The starting design was a 122-residue nanobody that sat against a phage-related protein from Pseudomonas, touching it with all three CDR loops. The structures and binding outcomes described here were predicted by a computer model, not measured.

Target sequence: MSHDENRKTRTRFIAKEIVFCPGAEKELKALPEAHQISFMHNLNLVANGMDPTLGIDHLESAGAGVIELKINGKPAFRCIYYNKLPGKVVVVHATPKTTNGSDPKILKLVKLRLKAYLSKP

Starting nanobody: ELQLVESGGGLVQAGGSLTVSCAASGFTSRLSVFGWSRQAPGKERELVAGILGDPITAYADTVKGRFTISRDNAKNTLYLQMNSLKPEDTAMYYCARSDSFSIRNLEKYDYWGQGTQVTVSG

Numbering runs sequentially along each chain and follows no antibody scheme. In CDR1, L31 lay against target E33, Q36 and I37. In CDR2, L52 and I56 shared target M40, and I56 also reached N44. In CDR3, D99 made a backbone hydrogen bond to target K29, and S100 hydrogen-bonded to target E25. Their neighbour F101 nestled among target F20, L28, K29 and M40, with a backbone hydrogen bond to E25. Each variant was made from, and compared with, the working design, the best found up to that point.

According to the structural model, L31F/L52Y greatly decreased binding. The leucines had rested on the target's helical surface from E33 to M40, and with aromatic rings in their place no reliable arrangement emerged. Crowding was a plausible cause, though neither replacement could be blamed alone.

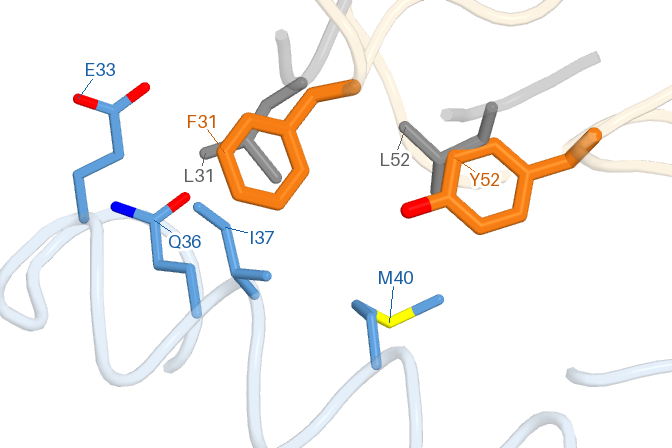
L31F/L52Y beside target E33, Q36, I37 and M40, with old side chains gray, new ones orange and target residues blue. Here and below, any dashes link polar atoms that lie close in one sampled model; the text follows the consensus of the predictions, so the two can differ.

The I56V/R104T pair strongly enhanced predicted affinity and became the working design. V56 kept isoleucine's contacts with target M40 and N44 and added H41. Where the long, positive R104 had only grazed target A15 and K16, the compact threonine packed against F13. CDR2 also engaged more widely: L52 met target I37, P55 met H41, and T57 formed a backbone hydrogen bond to N44.

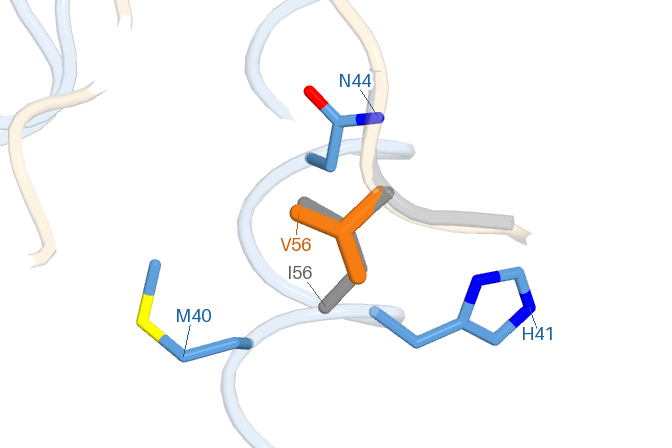
I56V with target M40, H41 and N44, the old binder superimposed on the new pose.

For L31V/L106I, the prediction was weaker binding. Of leucine's partners, target E33, Q36 and I37, the shorter V31 retained only I37. Binder L52 lost I37, while F101 gained Q36. Position 106 made no lasting contact in either form, so reduced reach at 31 may have mattered in this background.

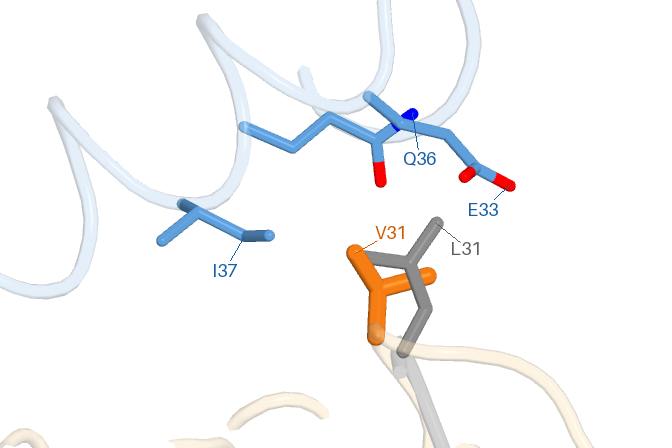
L31V beside target E33, Q36 and I37.

With the working design as the baseline, P55I/L106I kept computed affinity about level and was not adopted. Position 55 traded target H41 for I37, and 106 stayed unengaged. Binder L52 lost target I37, and N105 lost a hydrogen bond to target E17, with little net effect.

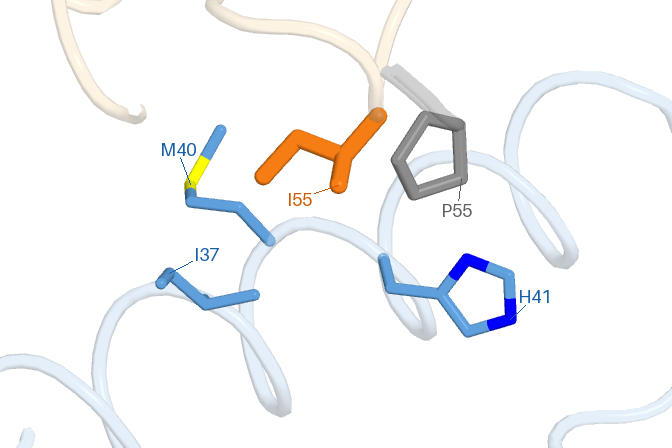
P55I among target I37, M40 and H41.

In the model, L106W sharply decreased binding. Leucine had held no stable contact with the target, yet tryptophan left the complex without a dependable pose. The contacts did not explain this.

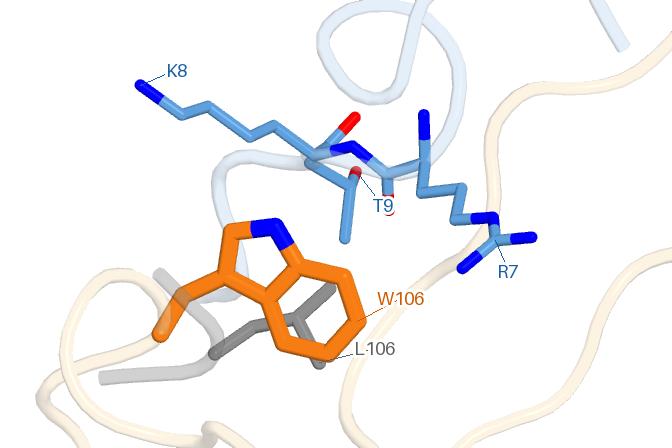
L106W with target R7, K8 and T9.

The S100N replacement greatly reduced predicted affinity. Serine had hydrogen-bonded to target E25, whereas the asparagine variant could not be placed with confidence. An amide can also donate hydrogen bonds, so the short reach of the hydroxyl probably mattered.

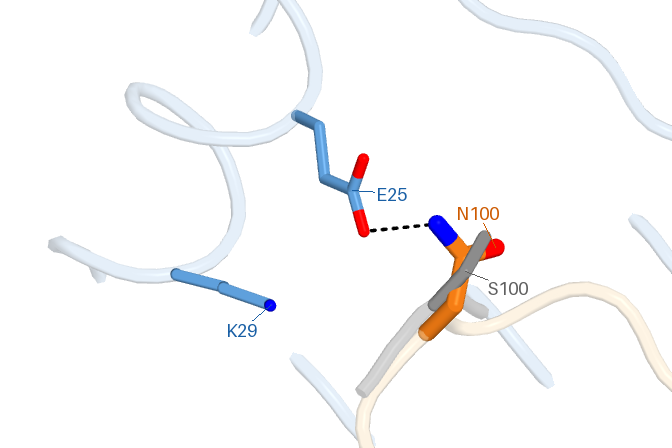
S100N near target E25 and K29.

The reversion T104R was predicted to weaken binding. Arginine gave up threonine's packing on target F13 and merely brushed A15, K16 and E17, while binder D61 lost its salt bridge to target R12. This isolated a contribution from T104 to the earlier gain, perhaps because a short side chain fitted better beside the aromatic ring.

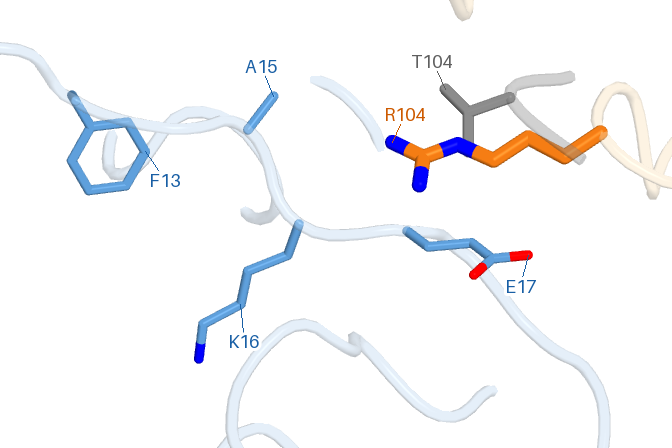
T104R with target F13, A15, K16 and E17.

Relative to the working design, F101T/L106F lowered computed affinity steeply. No convincing pose remained. Threonine could hardly fill the space that F101 had occupied among target F20, L28, K29 and M40, but the aromatic ring at 106 might also have contributed.

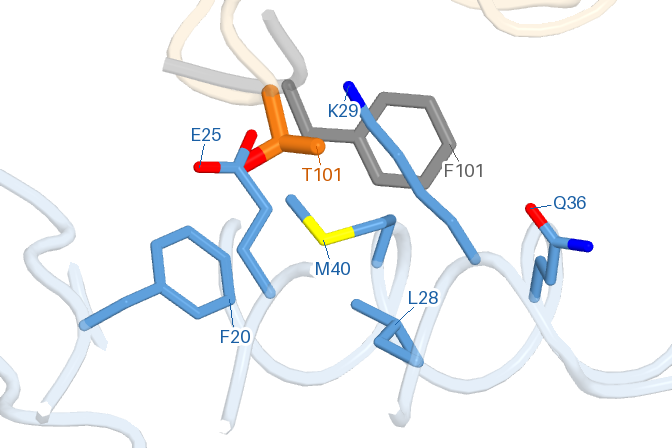
F101T amid target F20, E25, L28, K29, Q36 and M40.

The model indicated that Y59G/L106R greatly decreased binding. Y59 had only skimmed target F13 and I14, and neither new residue made a persistent contact. The nanobody nevertheless shifted, parting L52 from target I37, P55 from H41 and T57 from N44. Glycine may have loosened CDR2, although its effect could not be separated from the arginine's.

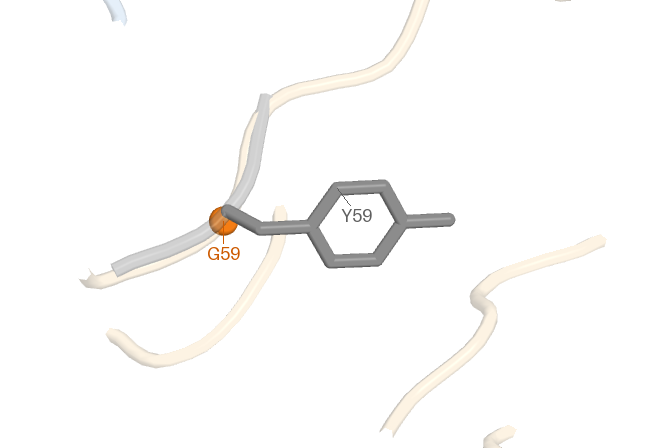
Y59G, with the old binder overlaid on the new pose and no target residue near enough to draw.

The F101E replacement severely reduced expected affinity. With the ring gone from its largely nonpolar site around target F20, L28 and M40, the model found no trustworthy pose. Burying a carboxylate there, near target E25, would probably cost both packing and hydration.

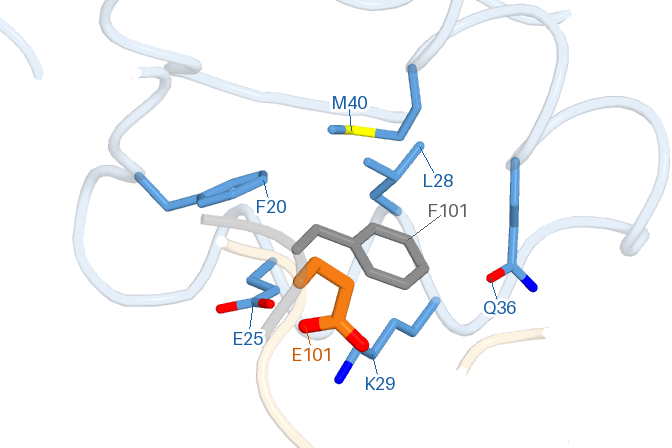
F101E laid onto the earlier pose, with target F20, E25, L28, K29, Q36 and M40.

For S102E, predicted binding improved, and the replacement was carried forward. Serine had hydrogen-bonded to the backbone of target I18; glutamate bonded to that of F20 and lay along V19 and F20. Binder T104 also gained target E17. The fuller fit along the strand apparently outweighed the nearby negative charge of target E25 and the loss of the binder-to-target contacts L52–I37, T57–N44 and D61–R12.

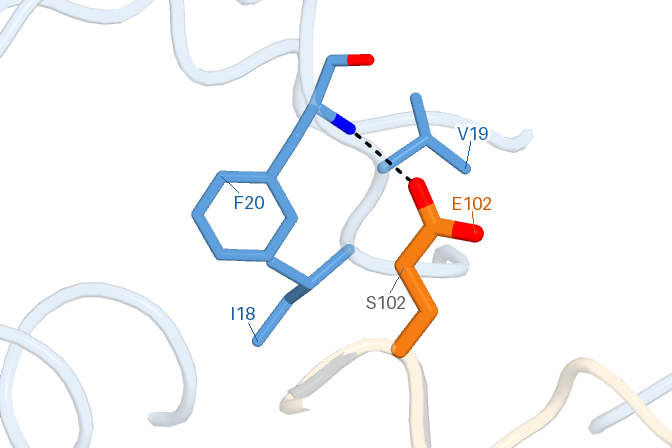
S102E alongside target I18, V19 and F20.

Against this new baseline, L31V/I103F raised computed affinity, and both replacements entered the working design. V31 touched target E33 and I37, just as leucine did by this stage. I103 had lacked a steady partner, but F103 reached target M40, whose flexible thioether side chain suits an aromatic ring. Binder V56 picked up M40 and T57 recovered its bond to N44, while P55 lost a backbone bond to N44 and T104 left E17. The ring seemed the likelier source of the gain, but it was not tested alone.

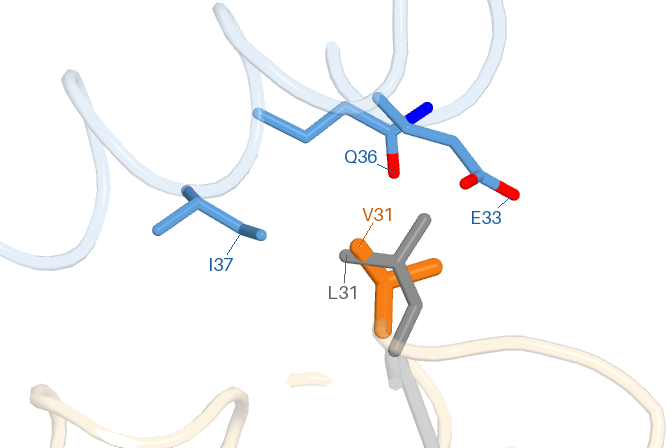
L31V with target E33, Q36 and I37.

According to the model, R30S left binding essentially unaffected, and arginine was retained. Packing against target I37 gave way to a hydrogen bond to target E33, apparently an even exchange.

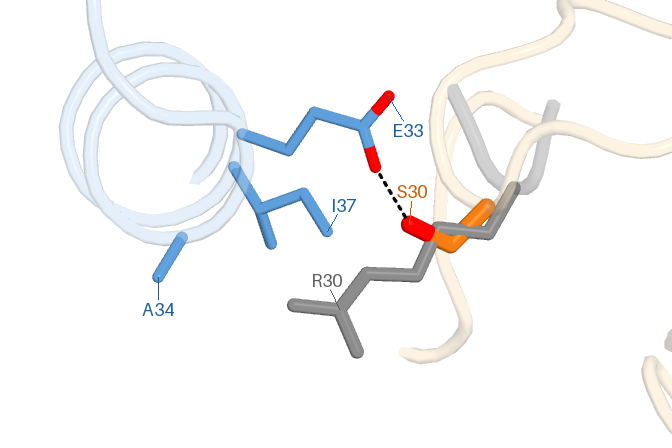
R30S near target E33, A34 and I37.

The V31Y replacement greatly reduced predicted affinity. Tyrosine met the same target residues as valine, E33 and I37, but binder V56 lost target M40. The bulky ring may have disturbed how the loops sat on the helix, though the contacts changed little for so large a decline.

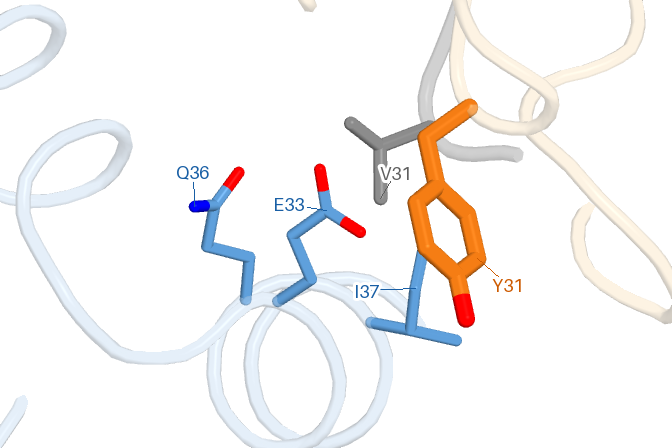
V31Y beside target E33, Q36 and I37.

For E102I/T104N, modelled binding was much weaker. I102 lay against target I18 and F20, but its hydrocarbon side chain could not repeat glutamate's hydrogen bond to the F20 backbone. N104 still touched target F13. Binder F101 gained packing on E25, while the binder-to-target contacts V56–M40, T57–N44 and K64–I14 disappeared. The missing strand bond was a reasonable suspect, although either replacement could have been responsible.

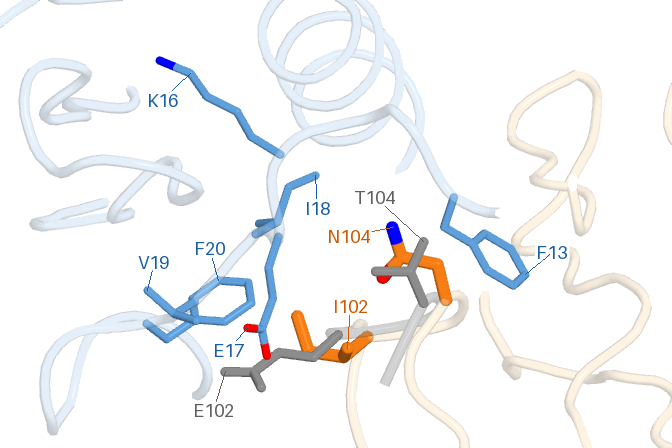
E102I/T104N with target F13 and K16 through F20.

Compared with the working design, S100K lowered expected affinity drastically. Serine's bond to target E25 gave way to a complex with no well-defined pose. Lysine offered a complementary charge, so the result suggested, as asparagine had, that size mattered more here.

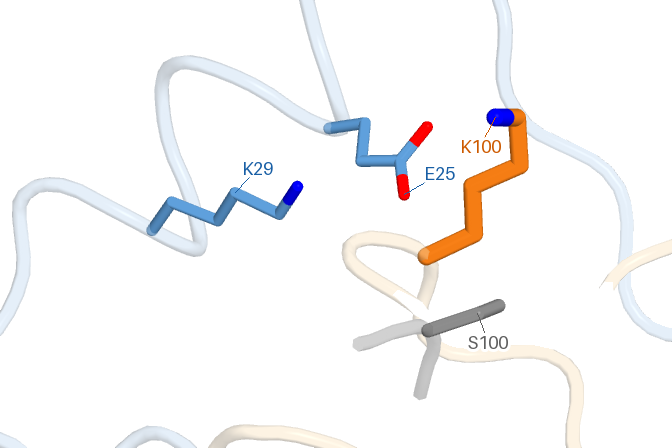
S100K near target E25 and K29.

In the structural model, P55L left binding about the same and was not kept. Proline had by then been resting on target I37, whereas leucine found no consistent partner. Elsewhere, binder A60 gained target F13, and E102 came near the like-charged target E17.

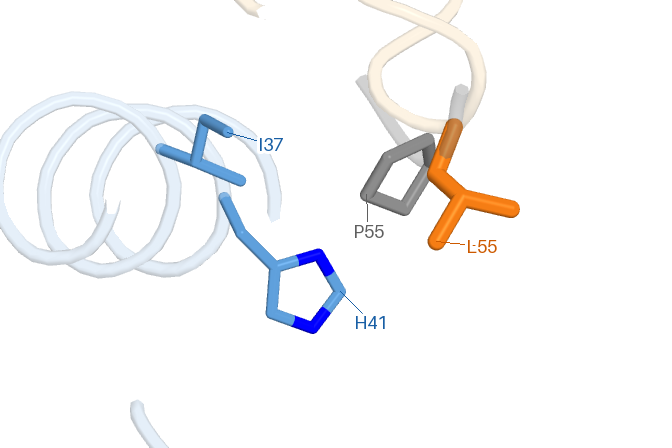
P55L with target I37 and H41.

The best design overall carried L31V/I56V/S102E/I103F/R104T. It had a confidently modelled interface and was predicted to bind far better than the starting nanobody.

Final nanobody: ELQLVESGGGLVQAGGSLTVSCAASGFTSRVSVFGWSRQAPGKERELVAGILGDPVTAYADTVKGRFTISRDNAKNTLYLQMNSLKPEDTAMYYCARSDSFEFTNLEKYDYWGQGTQVTVSG

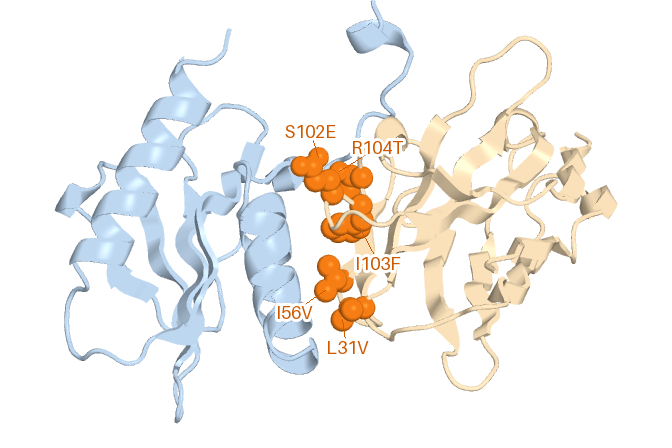
The final complex, with the target pale blue, the binder pale orange and side chains that differ from the start as orange spheres.

The predictions favored a binder anchored through CDR3. That meant a small hydroxyl at 100 for target E25, phenylalanine at 101 for the hydrophobic site around target F20, L28 and M40, and glutamate at 102 to lie along the target strand and bond to its backbone. Threonine was preferred to arginine at 104, beside target F13. Phenylalanine at 103 and valine at 56 both covered target M40, though each arrived as half of a pair. Aliphatic residues at 31 and 52 suited the helical surface, and framework residues extended the interface onto the target loop from T11 to I14, including a salt bridge from D61 to target R12.

Binder positions 30 and 55 tolerated the replacements tried. The predictions argued against larger side chains at 100, a negative charge or loss of the ring at 101, and aromatic bulk at 31 or 106, even though 106 had no steady contact with the target. On the weaker evidence of paired replacements, they also disfavored glycine at 59 and giving up the side-chain hydrogen bond at 102.